User: What chemical problem does this site on YxiE, a putative universal stress protein from Nitrosotenuis, pose for a minibinder?

Target: MWQTGMFKDILVPYDNSPPSQNALKIASDIARSNNATVHLLYVIQEVMLPNYFGRTQLNKTMKEYEKEIYNDLKAQALNLLQEQKQKNEKLGIPTKIGTSYGNTSKQILESIKKNKIDLVVIGTTSRKGLSKIRALGSVARKVSEESPCPVLLVH

Starting binder: MKKEFEILGHKVKVEITKEEDGYVGKFKVKKSPDKPLLKPLPNYPGMSAKPKYSDDPNDPEVEMEVEGSPEFEVLALARMWTIVFSN

Modelled complex:
């Protein structure tokens, strides 16, 4: 029941988890109906790098390994997103991909502003185990509370 | 499935298993003899790591279980923890 042209730029945070796969499917259907562009975003979290924990003062060689881990994460994330982009474009759905680094919810909110996003479609990641009893995951909750545009939550 | 990498002369094999909402990686790392054993880590969003130490306090081997999604995140975590434990 969406109006044609209501949404132009739809953001989908994506990590290949089932909720994010469901979010992408729904966002893509909406994008097709609205002639919108899908923006896929993978956030490299700060906790993925050893320096975050402050446990070890990394010498020069260890810093080179840390850089290698970051570059490999970024390359593999872009590869994953490129596969989804290609699938969407075969269906006539323009799709852009990108990565960022930092706190996940902060990076999503910054992407909304930077890319003039007018709809976020985001999966919840907190449903595994105990989260079935409780509310949204922390990332989805913060984005839904602070987003300047509509947020569609997908389970 | 199994993946491997080498860091600081340590060849590490990671067994990766697909779970309902992500992936779990299991691997072994040798801790440095002069590094303290890690305590349970603080609960940070997006991080899960479960070290299992040998009953022998002189055994340098630590079994690690990490969670992530997508699959390549598990491998990155394994590399990260190997650096932390091995140095």
């Amino acid at each position: 029941m969406w109006q044609t042209g209501m949404f132009k730029d739809i953001l989908v945070p994506y990590d290949n988890s089932p909720p994010s796969q469901n979010a992408l499917k729904i966002a893509s259907d909406i994008a097709r109906s609205n002639n919108a562009t899908v923006h896929l975003l993978y956030v490299i979290q700060e906790v993925m790098l050893p320096n975050y924990f402050g446990r070890t003062q990394l010498n020069k060689t260890m810093k080179e390994y840390e850089k290698e881990i970051y570059n490999d994460l970024k390359a593999q994330a872009l590869n994953l997103l490129q596969e989804q982009k290609q699938k969407n474009e075969k269906l006539g759905i323009p799709t852009k991909i990108g990565t960022s680094y930092g706190n996940t919810s902060k990076q999503i909110l910054e992407s909304i502003k930077k890319n003039k996003i007018d709809l976020v479609v985001i999966g919840t990641t907190s449903r595994k185990g105990l989260s079935k009893i409780r509310a949204l995951g922390s990332v989805a909750r913060k984005v839904s509370e602070e987003s300047p545009c509509p947020v569609l939550l997908v389970h | 499935m199994k993946k491997e990498f080498e860091i600081l002369g340590h060849k590490v094999k990671v067994e990766i298993t697909k779970e309902e909402d992500g992936y779990v990686g299991k691997f072994k790392v040798k801790k440095s003899p002069d590094k303290p054993l890690l305590k349970p880590l603080p609960n940070y969003p997006g991080m899960s790591a479960k070290p299992k130490y040998s009953d022998d306090p002189n055994d340098p081997e630590v079994e690690m279980e990490v969670e992530g999604s997508p699959e390549f995140e598990v491998l990155a975590l394994a590399r990260m923890w190997t650096i932390v434990f091995s140095n």

Advisor: The site mixes greasy and aromatic side chains with charged groups and polar loops. A binder has to cover the former without burying the latter unpartnered. Every structure and outcome here is computed, and none is measured.

User: How does the binder fare with L8Y/M80L/S86I? L8 meets target M62 and Y65, M80 meets target L49, P50 and F53, and S86 has no lasting partner.

Advisor: Predicted binding is stronger, so this becomes the parent. The binder repositions, with L80 against target V47, E66, I69 and Y70. Y8 adds target T61 and a backbone hydrogen bond to Y65, and I86 reaches target M62. Better hydrophobic coverage may explain it, though no edit is isolated.

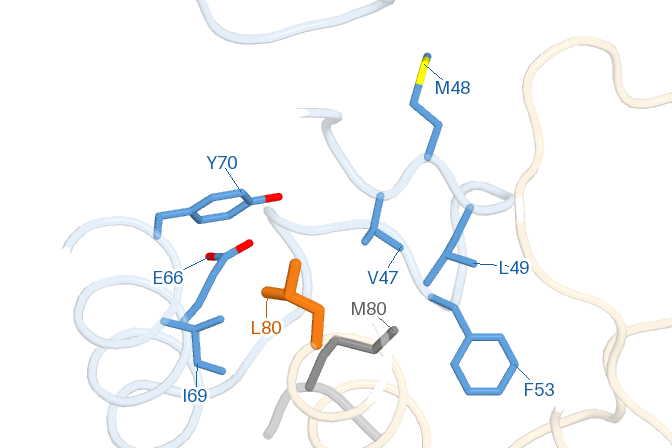
M80L near target V47, I69 and Y70, with the old side chain gray, the new one orange and target residues blue. Throughout, dashed lines are the polar contacts of just the one model drawn; only those that persist from model to model count as bonds in the text.

User: And E20D/K35G/I83A? E20 forms a salt bridge with target R134, K35 touches target F53, and I83 lies against target M62, E66 and I69.

Advisor: It is inferior by the score. D20 keeps the bridge, but G35 loses its contact and A83 meets only target M62 and Y65. The smaller side chains probably cover too little.

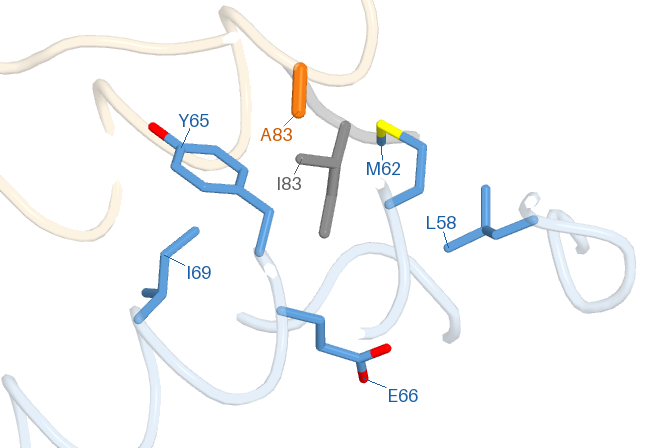
I83A with target M62, E66 and I69.

User: What about I7V/F72Q/L77A? I7 touches target Y65, F72 sits among target L73, Q76, A77 and L80, and L77 grazes target V47.

Advisor: Predicted binding is far weaker, with no reliable placement to inspect. Swapping a well-surrounded ring for a polar amide is my main suspect.

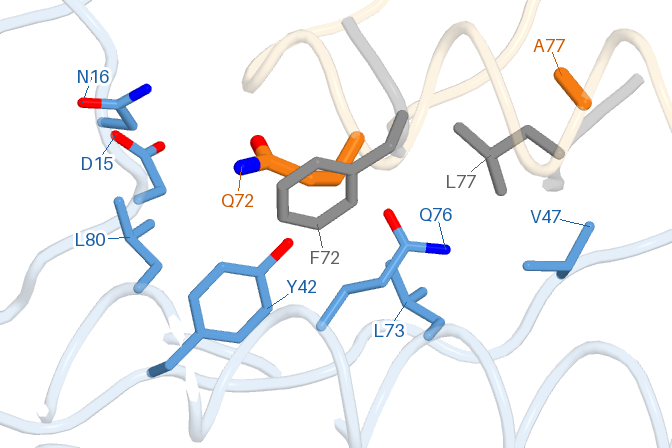
F72Q and L77A with target Y42, V47 and L73.

User: Take S69K/L80F/I86N. S69 hydrogen-bonds to the backbone of target D15, binder L80 occupies the target's V47/I69/Y70 patch, and I86 touches target M62.

Advisor: This variant is far inferior by the score. K69 loses the hydrogen bond, N86 disengages, and F80 moves to target M48 and L49. The ring may not fit leucine's niche.

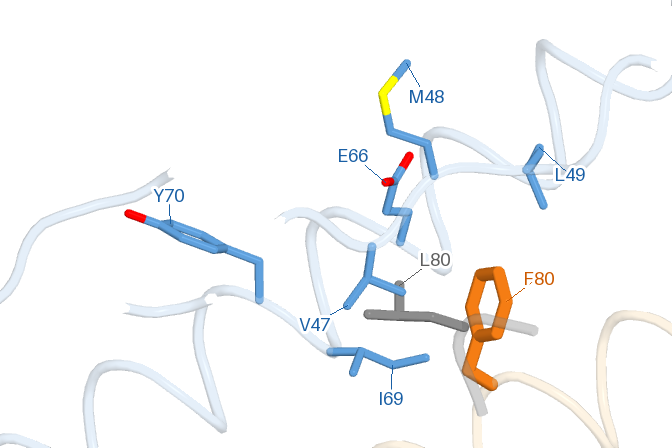
L80F with target V47, M48, L49 and I69.

User: What happens with E20S/A76V/L80V? E20 pairs with target R134, A76 touches target L73, and binder L80 holds that same patch.

Advisor: Predicted binding weakens greatly and the binder moves. S20 loses the bridge, V76 still meets target L73, and V80 touches only target L49. Valine may be too short at 80 or too bulky at 76.

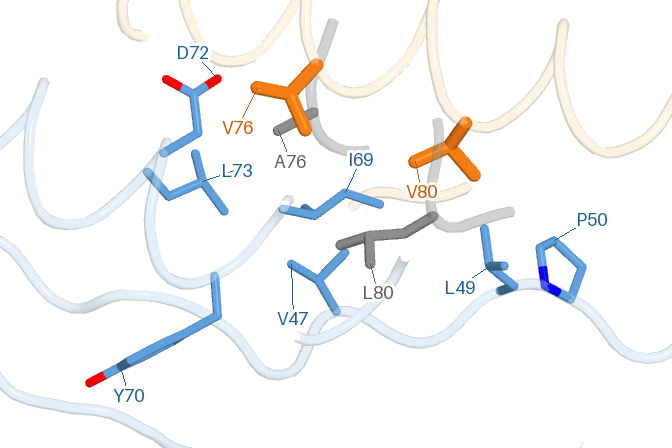
L80V and A76V with target L49, I69 and L73.

User: How about Y8E/E20D/G25A? Y8 contacts target T61, M62 and Y65, E20 bridges to target R134, and G25 has no regular contact.

Advisor: It is about level by the score, and the parent stays. E8 keeps those contacts and adds a hydrogen bond to target Y65, D20 loses the bridge, and A25 remains uninvolved. Neither the ring nor that bridge looks essential.

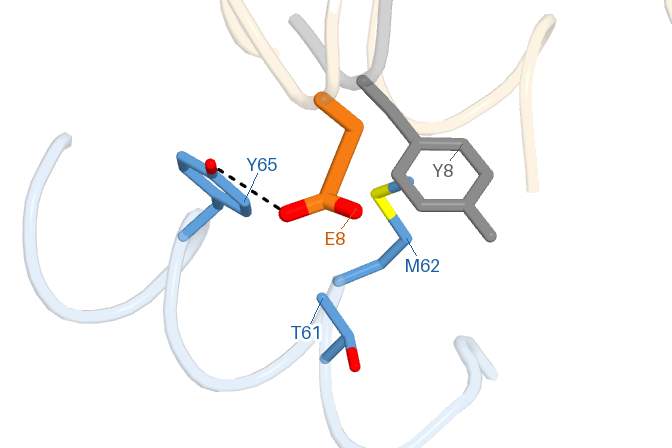
Y8E with target T61, M62 and Y65.

User: And E19D/Y44M/F72M? E19 touches target K128, Y44 has no stable partner, and F72 lies on the target helix around L73.

Advisor: Much weaker binding is predicted, in an altered orientation. D19 disengages and M44 skims target M48 and L130. M72 gains target Y42 but loses target L80, so a flexible chain may replace the ring poorly.

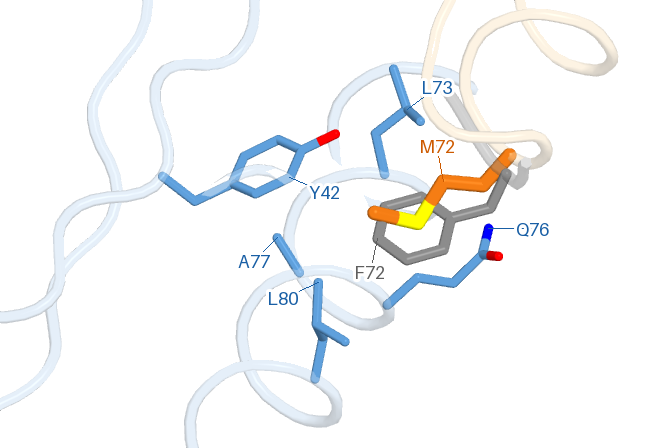
F72M with target Y42, L73 and L80.

User: What of E20Q/D21V/M47L? E20 pairs with target R134, D21 touches target P19 and T125 and hydrogen-bonds to S126, and M47 grazes target M48.

Advisor: By the score, it is inferior. Q20 loses the bridge, L47 only brushes target V47, and V21 stays beside target S126 without hydrogen bonds. Since losing the bridge was tolerated earlier, those bonds are the likelier cost.

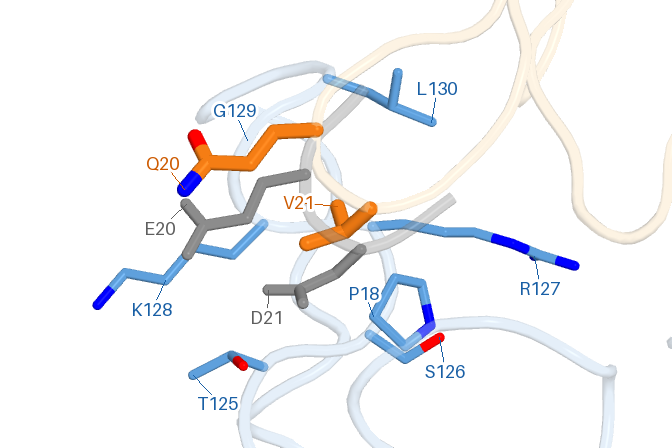
D21V and E20Q with target P18, T125 and S126.

User: Consider L41D/L77N/V84G. L41 makes no lasting contact, L77 grazes target V47, and V84 rests against target L49 and F53.

Advisor: The variant is superior by the score and becomes the parent. D41 and G84 make only glancing contacts, and N77 none that persist. However, binder Y44 and W81 gain target Y52, and I83 gains target L49. Removing bulk may let these neighbours settle closer.

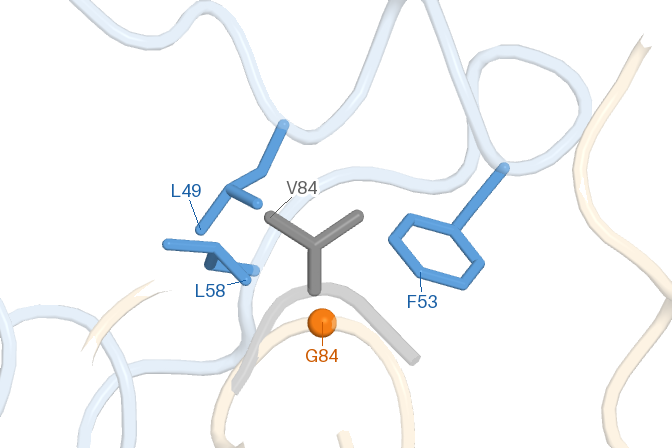
V84G with target L49, F53 and L58.

User: From there, I7L/L80Y/F85Y? I7 touches target Y65, binder L80 meets target V47, I69 and Y70, and F85 touches target F53.

Advisor: Predicted binding is far weaker. L7 keeps its partner, Y80 trades target Y70 for L49 and E66, and Y85 disengages. The binder shifts and its W81 loses target L49 and F53, perhaps because a ring at 80 crowds the interface.

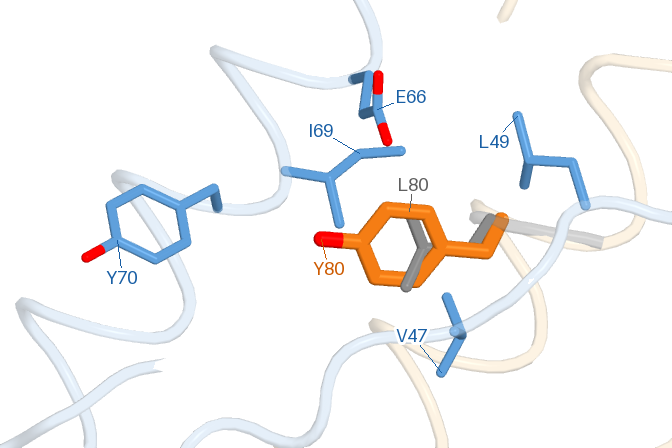
L80Y with target V47, L49, E66 and I69.

User: And P45L/F85M/N87H? P45 has no regular partner, F85 meets target F53, and N87 hydrogen-bonds to target Q57 and N59 while touching L58 and M62.

Advisor: This one is inferior by the score. L45 stays uninvolved and M85 keeps target F53, but H87 touches only target R55. The lost amide hydrogen bonds probably matter most.

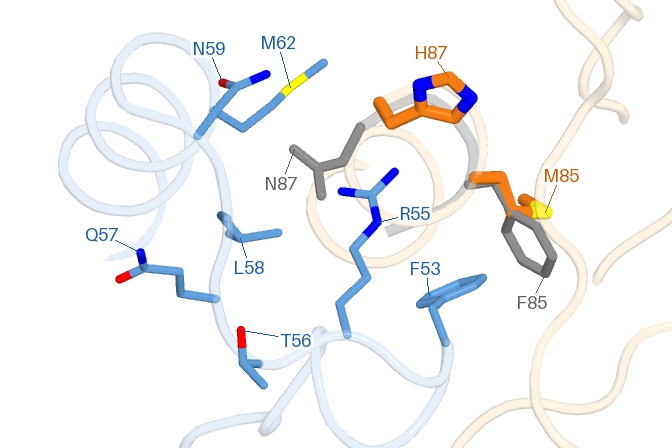
N87H and F85M with target F53, Q57 and N59.

User: What about I7D/D21N/P45K? I7 meets target Y65, D21 touches target P19 and hydrogen-bonds to the S126 backbone, and P45 is unpartnered.

Advisor: Weaker binding is predicted. D7 still meets target Y65, K45 finds no partner, and N21 keeps target P19 but loses the hydrogen bond. That loop may prefer a carboxylate, though a charge beside the tyrosine could also cost something.

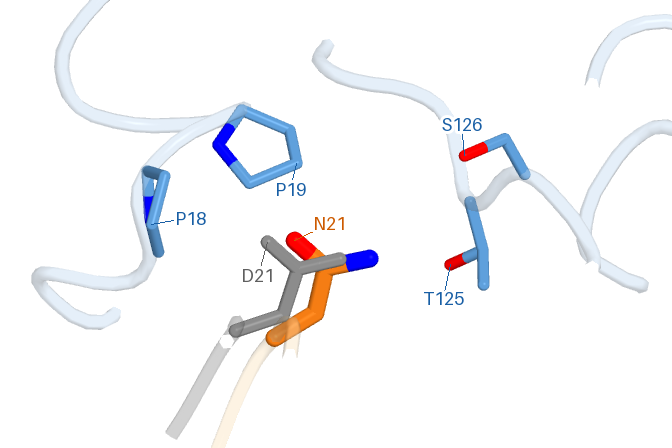
D21N with target P19, T125 and S126.

User: How does E20A/L37E/L80I compare? E20 now bridges to target K128, L37 has no lasting contact, and binder L80 meets target V47, I69 and Y70.

Advisor: It is far inferior by the score. A20 loses the bridge and E37 stays uninvolved. I80 keeps target I69 but trades V47 and Y70 for M48 and L49, suggesting that branching position matters as well as size.

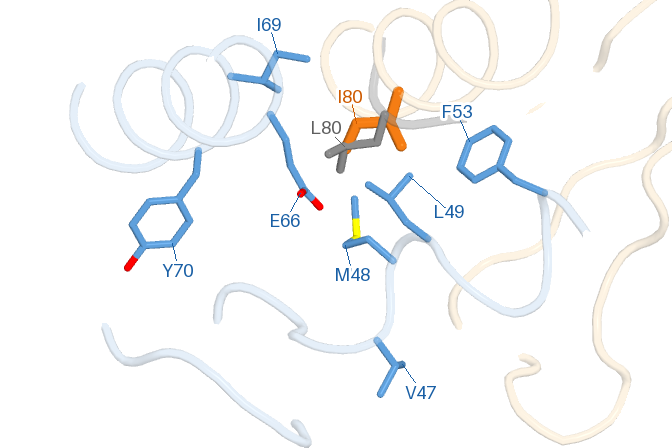
L80I with target V47, M48, L49 and I69.

User: And K39F/A76I/W81K? K39 is unpartnered, A76 touches target L73, and W81 covers target L49, Y52 and F53.

Advisor: Predicted binding is much weaker, and the binder is displaced. F39 reaches target Y65 and I76 adds target I69 and D72, while K81 disengages. The new contacts apparently cannot offset losing tryptophan's broad face, and I76 may act as a wedge.

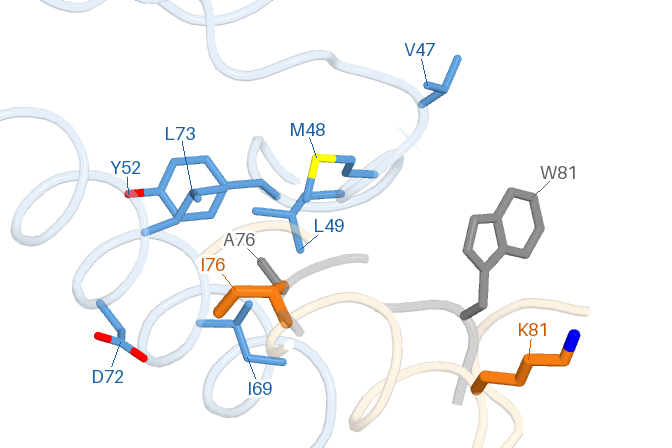
A76I and W81K with target L49, Y52 and L73.

User: What about S69Y/A76V/R79S? S69 hydrogen-bonds to the backbone of target D15 and S17, A76 meets target L73, and R79 touches target I69 and pairs with D72.

Advisor: By the score it is far inferior, and no dependable arrangement emerges. Crowding at 69 or 76 and removing the salt bridge are all plausible causes.

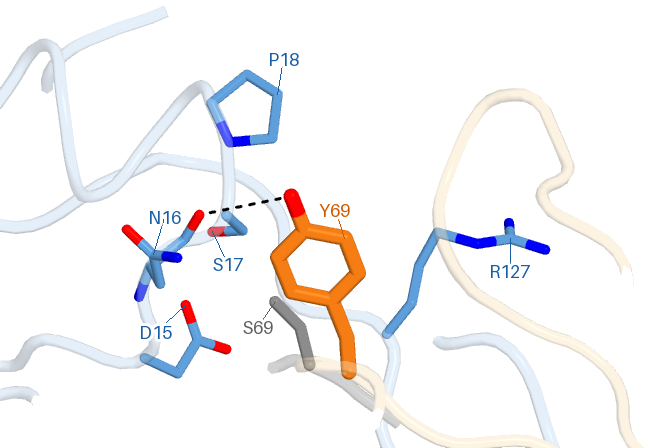
S69Y with target D15, N16 and S17.

User: And E20K/L37N/F72H? E20 pairs with target K128, L37 is unpartnered, and F72 nestles among target Y42, L73, Q76, A77 and L80.

Advisor: Far weaker binding is predicted, with the binder reseated. K20 loses the bridge and N37 remains uninvolved. H72 hydrogen-bonds to target Y42 but loses A77, and its polar ring probably suits this greasy hollow less well.

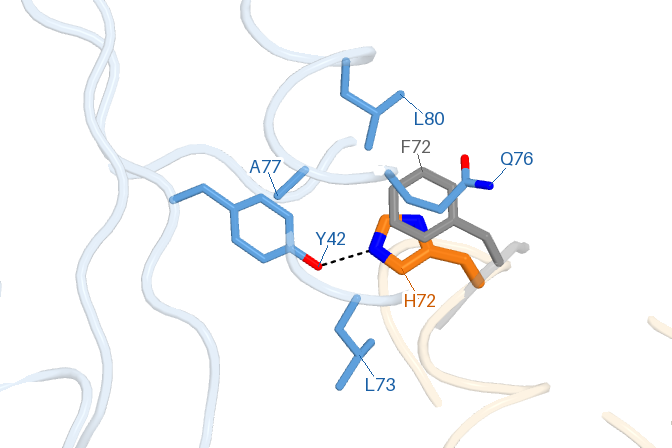
F72H with target Y42, L73 and A77.

User: Which design is best overall, and what does this target want?

Advisor: The best carries L8Y/L41D/L77N/M80L/V84G/S86I. It is far superior to the start by the score, with a confidently predicted interface.

Final binder: MKKEFEIYGHKVKVEITKEEDGYVGKFKVKKSPDKPLLKPDPNYPGMSAKPKYSDDPNDPEVEMEVEGSPEFEVLANARLWTIGFIN

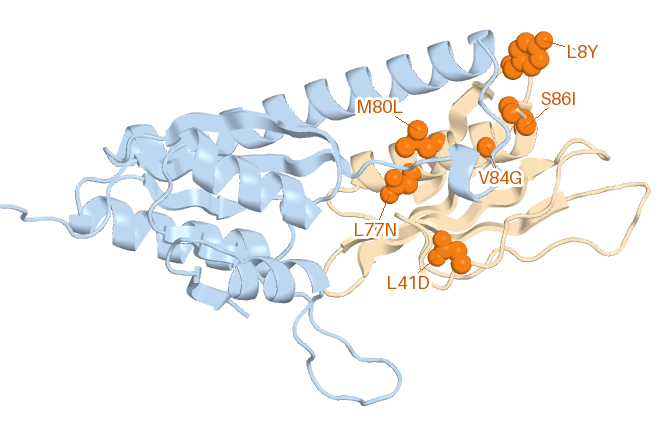
The final complex, with the target pale blue, the binder pale orange and side chains that differ from the start as orange spheres.

The predictions favor a hydrophobic core on the binder's helix: F72 against target Y42 and L73, L80 against target V47, I69 and Y70, W81 over target L49, Y52 and F53, and I83 against target M62. Small residues suit binder positions 76 and 84.

Around that core, they favor binder D21, S69 and N87 hydrogen-bonding to the backbone of target loops, and R79 pairing with target D72. Binder position 8 accepts tyrosine or glutamate.

They disfavor polar or flexible replacements at binder position 72, rings or beta-branched residues at 80, lysine at 81, and bulk at 69 or 76. Because the edits always come in groups, each preference remains an inference.